# Tuning a nanobody against a RelE/StbE family toxin

The target is a RelE/StbE family addiction module toxin from Pseudomonadota.

Target sequence: MLVIEWTVHALTDVDNIIDFIFDDNPNAAFEMDLLIHDSVQHLAALPYIGRKGRVENTREYVIHPNYLIIYEIALNHLRILSVLHVRKEYP

Starting nanobody, numbered sequentially along the chain: EVQLVESGGGVVQPGRSLRLSCAASGFTFSGSYMHWVRQAPGKGLEWIGYITYTGHARYNPSLKSLVTISRDDSTNTLYLQMNSLRAEDTAIYYCAKNKPGVIILELTEENFYWGKGTLVTVSS

A model of the two together, with the target as the first chain:
Amino acid sequence: MLVIEWTVHALTDVDNIIDFIFDDNPNAAFEMDLLIHDSVQHLAALPYIGRKGRVENTREYVIHPNYLIIYEIALNHLRILSVLHVRKEYP
Amino acid sequence: EVQLVESGGGVVQPGRSLRLSCAASGFTFSGSYMHWVRQAPGKGLEWIGYITYTGHARYNPSLKSLVTISRDDSTNTLYLQMNSLRAEDTAIYYCAKNKPGVIILELTEENFYWGKGTLVTVSS
């Protein structure tokens, strides 16, 4: 398994997503938070299951119909760059 | 076997602070989400918050300014820091862990492993 490295940007993305859901539905917020973190663990074990991202040397993994993870694979690290709504334009 | 043992409860004066502990065993604590829940006399369960395996905590909005959840993975211990305690904070406080594969926040014996609880009484 690769060592997971969360960027500050990605952690902020998660906080914003979960806080938004939490205002209306704490249950759904917890489920999403757990799903995001479980997905990152899965990626650390199988880092190439995501598709190539729009930015060079990045990959995308869809974790929910509405959300995906942007990440990169380094020598022994899985670096989590962003967590985005699937319809959001990026970079 | 999953075991959760809360401690640190007792009688405390209003306005004081209190830190509760939960000793965990029987599972990989460092990879787990952990929760605090309380039950005031004659009331239902009130979810306080959870902390992720990365150490990020999220809280019931009504309690967010009053509590801090932390963890020490080297000692398999979960903490709840409570500040400016009020009489309405009198409750049994439980630590909890969602069962494998359970991703819903429904506070039941079916979905969670529960500690025995520790009683906090806020009284002048």

All structures and binding effects here are computed predictions, not measurements.

## Design 1: R58F and L105W

In the nanobody's CDR2, Arg58 forms salt bridges with target Asp15 and Asp33 and rests against Ile18. Leu105, in CDR3, meets target Asn27 and Phe30. Once R58F and L105W are in the sequence, affinity is predicted to be lower.

No reliable pose emerges. Lost charge pairing or crowding by the new rings could be responsible. The starting sequence remains the parent, the best design so far, on which the next is built.

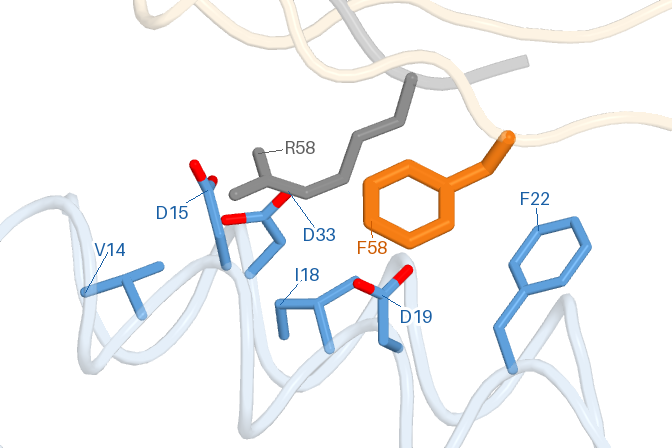
R58F, with the old side chain in gray, the new one in orange and target residues, including Asp15, Ile18 and Asp33, in blue. Here and below, any dashes link polar atoms that lie close in one sampled model; the text counts only contacts that most of the models share.

## Design 2: Y33F

Tyr33 in CDR1 lies against target Asp33, Leu34 and His37, hydrogen bonding to the aspartate's side chain and backbone. When Y33F is modeled, the complex with the target is stabilized.

Phe33 keeps those neighbors and adds target Phe30. Elsewhere, nanobody Thr52 and Thr54 reach target His37 and Trp6 respectively, while nanobody Tyr53 loses a hydrogen bond to the His37 side chain. Burying a hydroxyl means stripping away its water, and here that may cost more than its bonds repay. Y33F is carried forward.

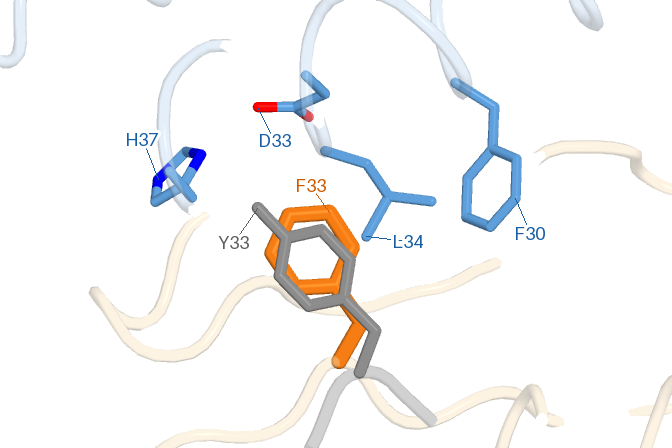
Y33F beside target Phe30, Asp33, Leu34 and His37.

## Design 3: T54W and R58L

Thr54 in CDR2 touches target Trp6 and Leu11. In this parent, Arg58 pairs with target Asp15 and Asp19 and lies along Ile18 and Phe22. Computed for T54W with R58L: much weaker binding to the target.

The variant cannot be placed with confidence. Leucine takes a positive charge away from an acidic patch, and tryptophan may be too large for its site, but their effects cannot be separated. Neither is kept.

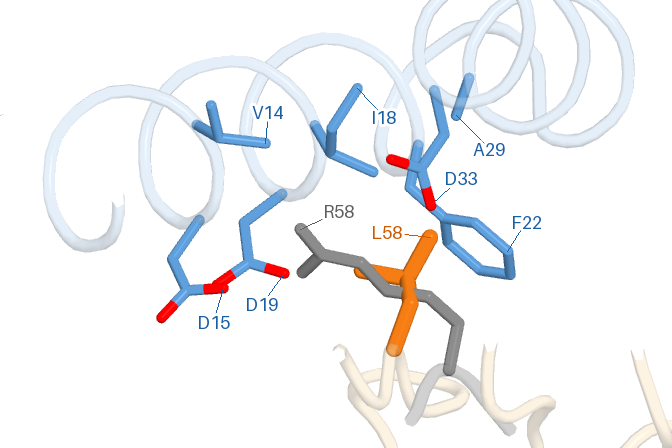
R58L near target Asp15, Ile18, Asp19 and Phe22.

## Design 4: Y50S

Tyr50 in CDR2 sits against target Phe30 and Asp33 and hydrogen bonds to the latter. The Y50S variant is predicted to bind far less avidly than the parent.

Its geometry is uncertain. Serine retains a hydroxyl but is probably too short to deliver it to the same place or fill the space the ring leaves. Tyr50 stays.

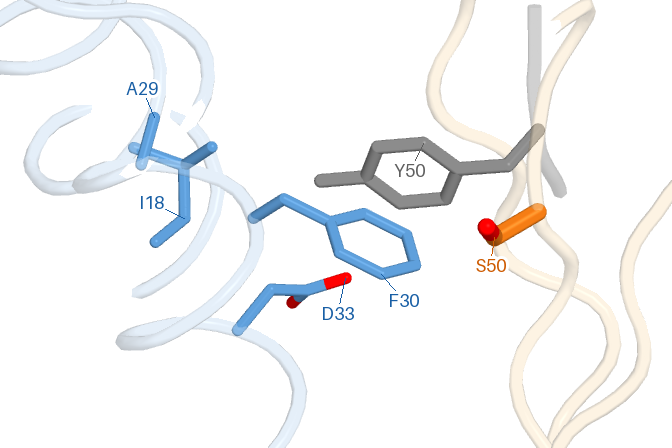
Y50S with target Ile18, Ala29, Phe30 and Asp33.

## Design 5: F33M and N98R

Nanobody Phe33 contacts target Phe30, Asp33, Leu34 and His37, and Asn98 in CDR3 also touches that Phe30. With F33M and N98R in the sequence, affinity is expected to fall.

There is no dependable structure to inspect. Flexible methionine may substitute poorly for a flat ring, or arginine may bring unwelcome bulk and charge to a nonpolar surface. Both are dropped.

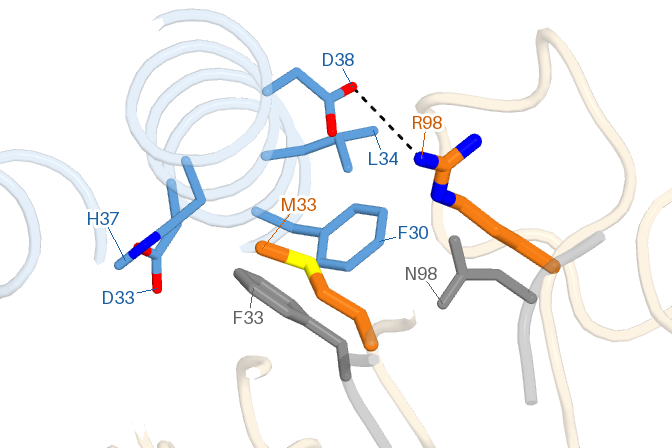
F33M and N98R near target Phe30, Asp33, Leu34 and His37.

## Design 6: T54R

The nanobody's small Thr54 sits by target Trp6 and Leu11. When T54R is modeled, the stability of the complex is essentially unaffected.

Arg54 still touches target Leu11 and forms a salt bridge with Asp15. Nanobody Tyr53 trades its hydrogen bond to the target His37 backbone for one to Trp6. Nanobody Leu105 gains target Asn27, while Thr52 and Ile103 lose target His37 and Glu31 respectively. The gains and losses appear to cancel, and the parent stands.

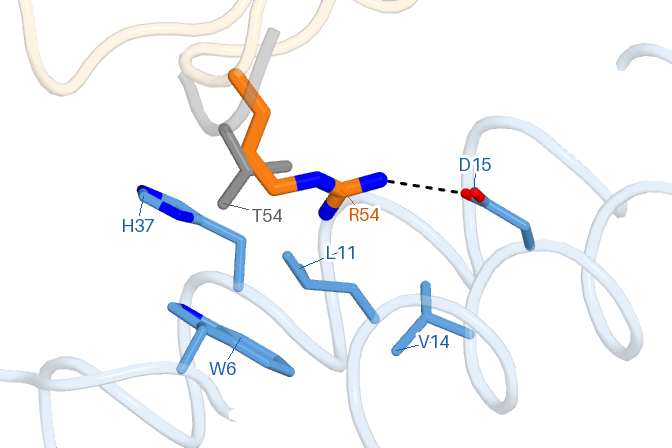
T54R beside target Trp6, Leu11 and Asp15.

## Design 7: F33L

The nanobody's Phe33 spans a stretch of target helix comprising Phe30, Asp33, Leu34 and His37. Computed for F33L: weaker binding to the target.

Leu33 reaches only target Leu34 and His37. That histidine also loses its contact with nanobody Thr52 and its backbone hydrogen bond with nanobody Tyr53, which now touches target Trp6. Hydrophobicity alone seems insufficient without the ring's breadth, so Phe33 is retained.

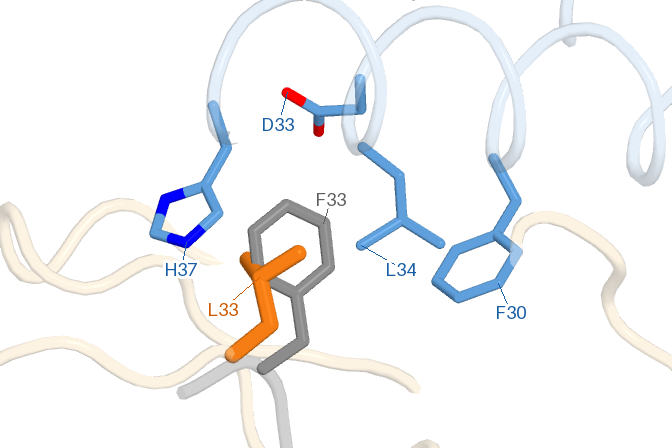
F33L facing target Phe30, Asp33, Leu34 and His37.

## Design 8: R58K and I103R

Nanobody Arg58 bridges to target Asp15 and Asp19, while Ile103 in CDR3 leans on target Glu31 and Leu34. The variant with R58K and I103R is expected to bind less avidly than the parent.

Its pose is unresolved. Lysine preserves the charge but lacks arginine's reach, and Arg103 may suit target Leu34 poorly despite the nearby glutamate. Either could explain the decline, and neither is adopted.

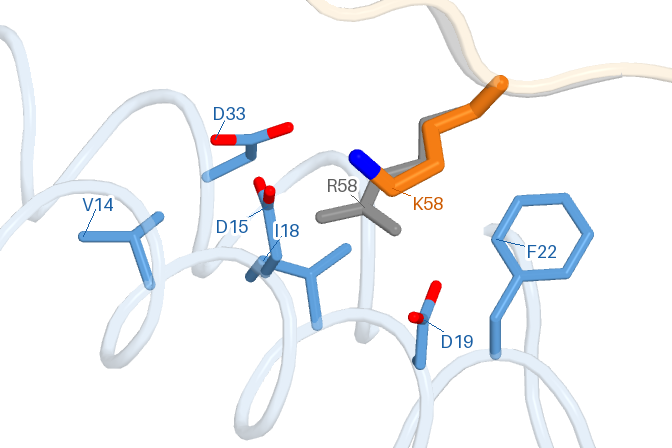
R58K laid onto the parent's pose, near target Asp15, Ile18, Asp19 and Phe22.

## Design 9: N98F and L105V

Asn98 and Leu105 of CDR3 both border target Phe30. Once N98F and L105V are in place, predicted affinity is much lower.

The new contacts cannot be read reliably. Phenylalanine might crowd the target's ring, while the shorter valine might pull away from it. The parent is unchanged.

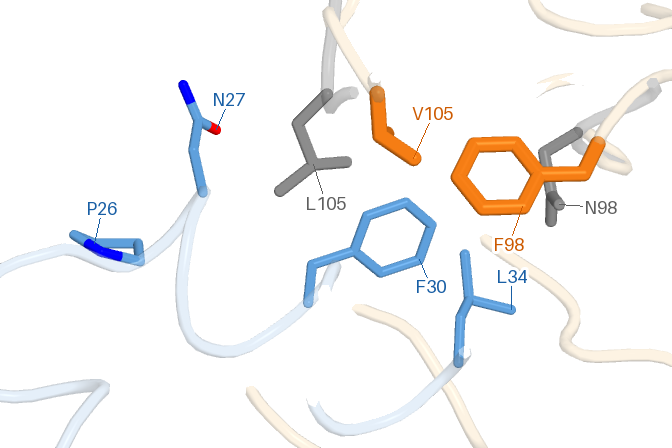
N98F and L105V superimposed on the parent's pose, with target Pro26, Asn27, Phe30 and Leu34.

## Design 10: G31N

Gly31 in CDR1 only grazes target Gln41. When G31N is modeled, the complex is about as stable as before.

Asn31 is similarly peripheral, although nanobody Leu105 picks up target Asn27. Position 31 probably lies too near the edge for this replacement to matter, and glycine stays.

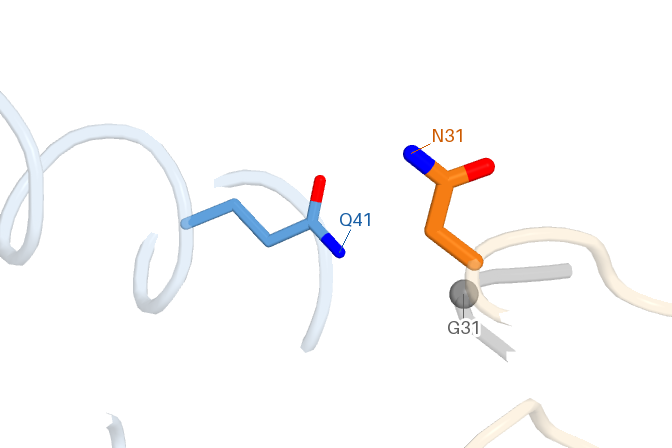
G31N and target Gln41.

## Design 11: Y50F and R58V

Nanobody Tyr50 touches target Phe30 and hydrogen bonds to Asp33. Nanobody Arg58 engages target Asp15, Asp19, Ile18 and Phe22. Computed for Y50F with R58V: far weaker binding.

No trustworthy pose results. Phenylalanine cannot make the hydrogen bond and valine cannot make the salt bridges, so the target's aspartates plausibly lose partners. Each replacement's share is unknown, and both are discarded.

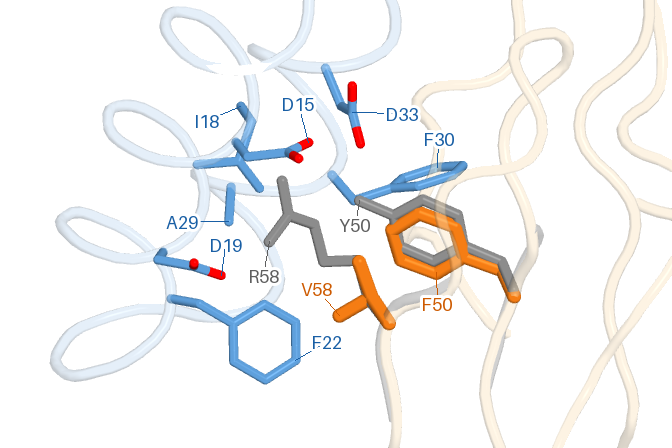
Y50F and R58V laid onto the parent's pose, near target Asp15, Asp19, Phe30 and Asp33.

## Design 12: T52H and N98L

Thr52 in CDR2 meets target His37, and Asn98 in CDR3 meets target Phe30. The variant carrying T52H and N98L is predicted to bind much less avidly than the parent.

With its placement uncertain, contacts offer no explanation. Histidine may overfill its site. Arginine, phenylalanine and leucine at nanobody position 98 have all accompanied losses, but always alongside another replacement, so a preference for asparagine is only a suspicion. The parent stands.

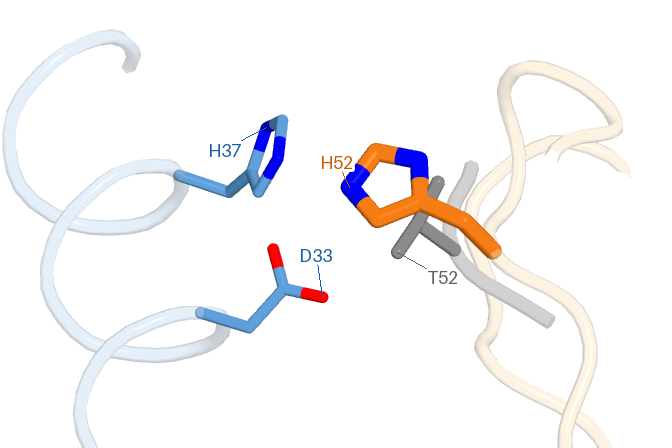
T52H beside target Asp33 and His37.

## Design 13: Y50I

Nanobody Tyr50 offers a ring to target Phe30 and a hydroxyl to target Asp33. With Y50I in the sequence, affinity is expected to drop sharply.

The model settles on no clear arrangement. Since both polar serine and nonpolar isoleucine fare badly as single replacements, the site seems to need tyrosine's long aromatic shape, perhaps with its hydroxyl. Tyr50 is kept.

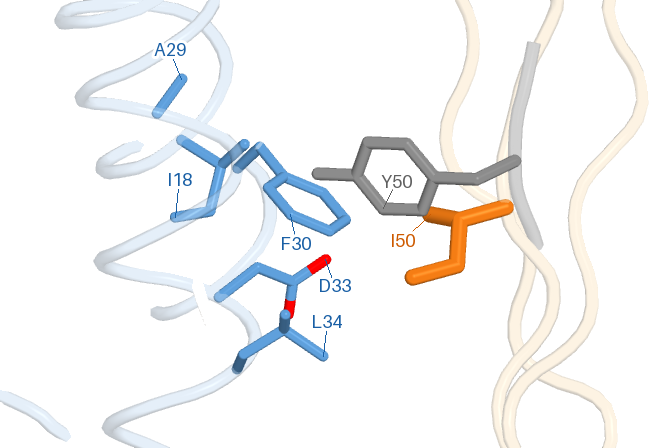
Y50I among target Ile18, Ala29, Phe30, Asp33 and Leu34.

## Design 14: I104V

Ile104 in CDR3 makes only glancing contact with target Phe30. Modeling I104V leaves the stability of the complex about the same.

Val104 brushes target Asn27, Phe30 and Glu31. A side chain so loosely engaged can apparently lose a carbon at little cost. The replacement is not carried forward.

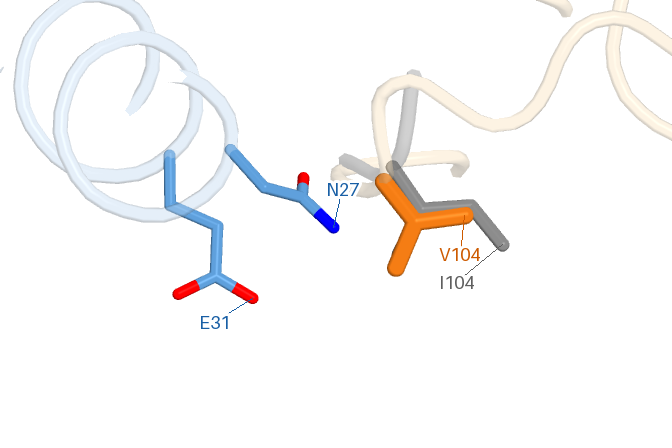
I104V near target Asn27 and Glu31.

## Design 15: Y53P and I104T

Tyr53 in CDR2 lies against target His37 and hydrogen bonds to its backbone, while nanobody Ile104 skims target Phe30. Computed for Y53P with I104T: much tighter binding to the target.

Pro53 still touches target His37, without the hydrogen bond, and Thr104 only just reaches target Asn27 and Phe30. These contacts do not explain so large a gain. Proline may hold CDR2 in a favorable shape, or threonine may suit a polar rim better. Both enter the parent.

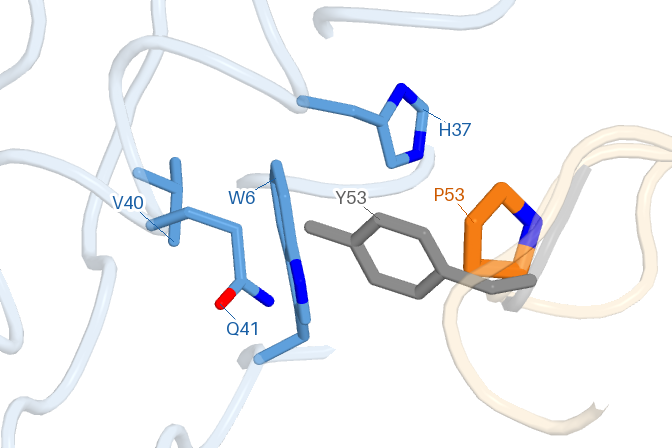
Y53P with target Trp6, His37, Val40 and Gln41.

## Design 16: H56R and R58M

His56 in CDR2 touches and hydrogen bonds to target Asp15. Nanobody Arg58 now pairs with target Asp15, Asp19 and Asp33 and covers Ile18 and Phe22. The variant with H56R and R58M is predicted to bind more avidly than the parent.

Arg56 forms salt bridges with target Asp15 and Asp33 and touches Ile18, while Met58 maintains the packing against target Ile18 and Phe22. The pair seems to divide the old arginine's work between a charged and a nonpolar residue. Earlier designs that removed the charge at position 58 supplied no substitute nearby, which may explain the difference. Both replacements are kept.

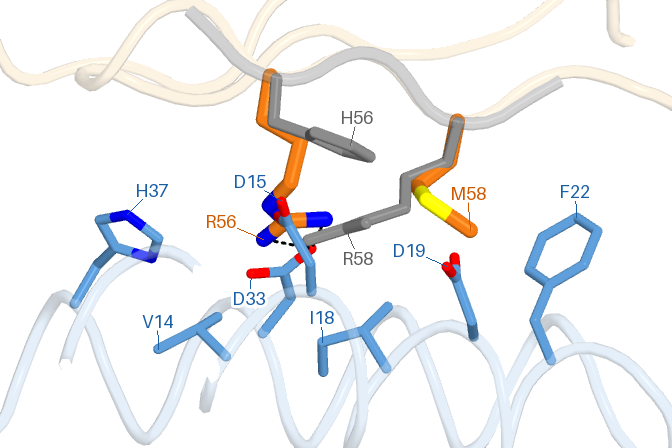
H56R and R58M near target Asp15, Ile18, Asp19, Phe22 and Asp33.

## Y33F, Y53P, H56R, R58M and I104T together

Design 16 is the best overall, with a confidently modeled interface and much stronger predicted binding than the start.

Final sequence: EVQLVESGGGVVQPGRSLRLSCAASGFTFSGSFMHWVRQAPGKGLEWIGYITPTGRAMYNPSLKSLVTISRDDSTNTLYLQMNSLRAEDTAIYYCAKNKPGVITLELTEENFYWGKGTLVTVSS

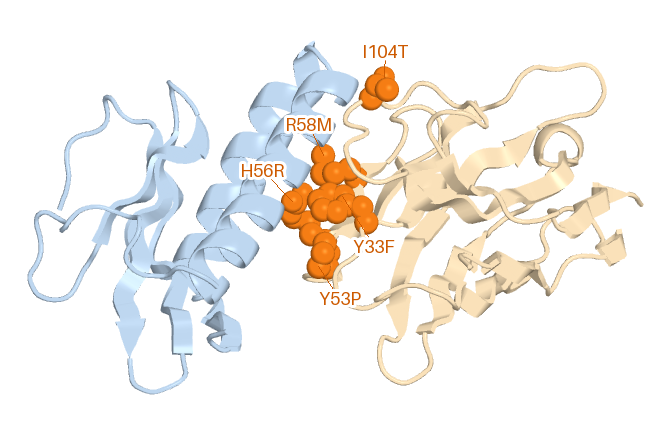
The whole complex, with the target in pale blue, the nanobody in pale orange and the side chains that differ from the start as orange spheres.

## What this target wants from a binder

The predictions favor aromatic side chains against the target helix bearing Phe30, Asp33, Leu34 and His37. Nanobody position 33 does better with phenylalanine than with tyrosine or leucine, whereas position 50 favors tyrosine, which hydrogen bonds to target Asp33. Nanobody His35, Asn98 and Leu105 complete the surround of target Phe30.

Near target Asp15 and Asp33, the models favor a positive charge, best supplied here by Arg56 in combination with nonpolar Met58. That methionine joins framework Trp47 and Pro61 against target Phe22. Nanobody Pro53 and Thr104 are also favored as a pair, and in the final model Thr104 and the Leu105 backbone hydrogen bond to target Asn27.

The predictions argue against shrinking the rings at nanobody positions 33 and 50 or removing the charge at 58 without a nearby substitute. They also caution against extra bulk at 52 and 98, although that evidence comes only from paired replacements.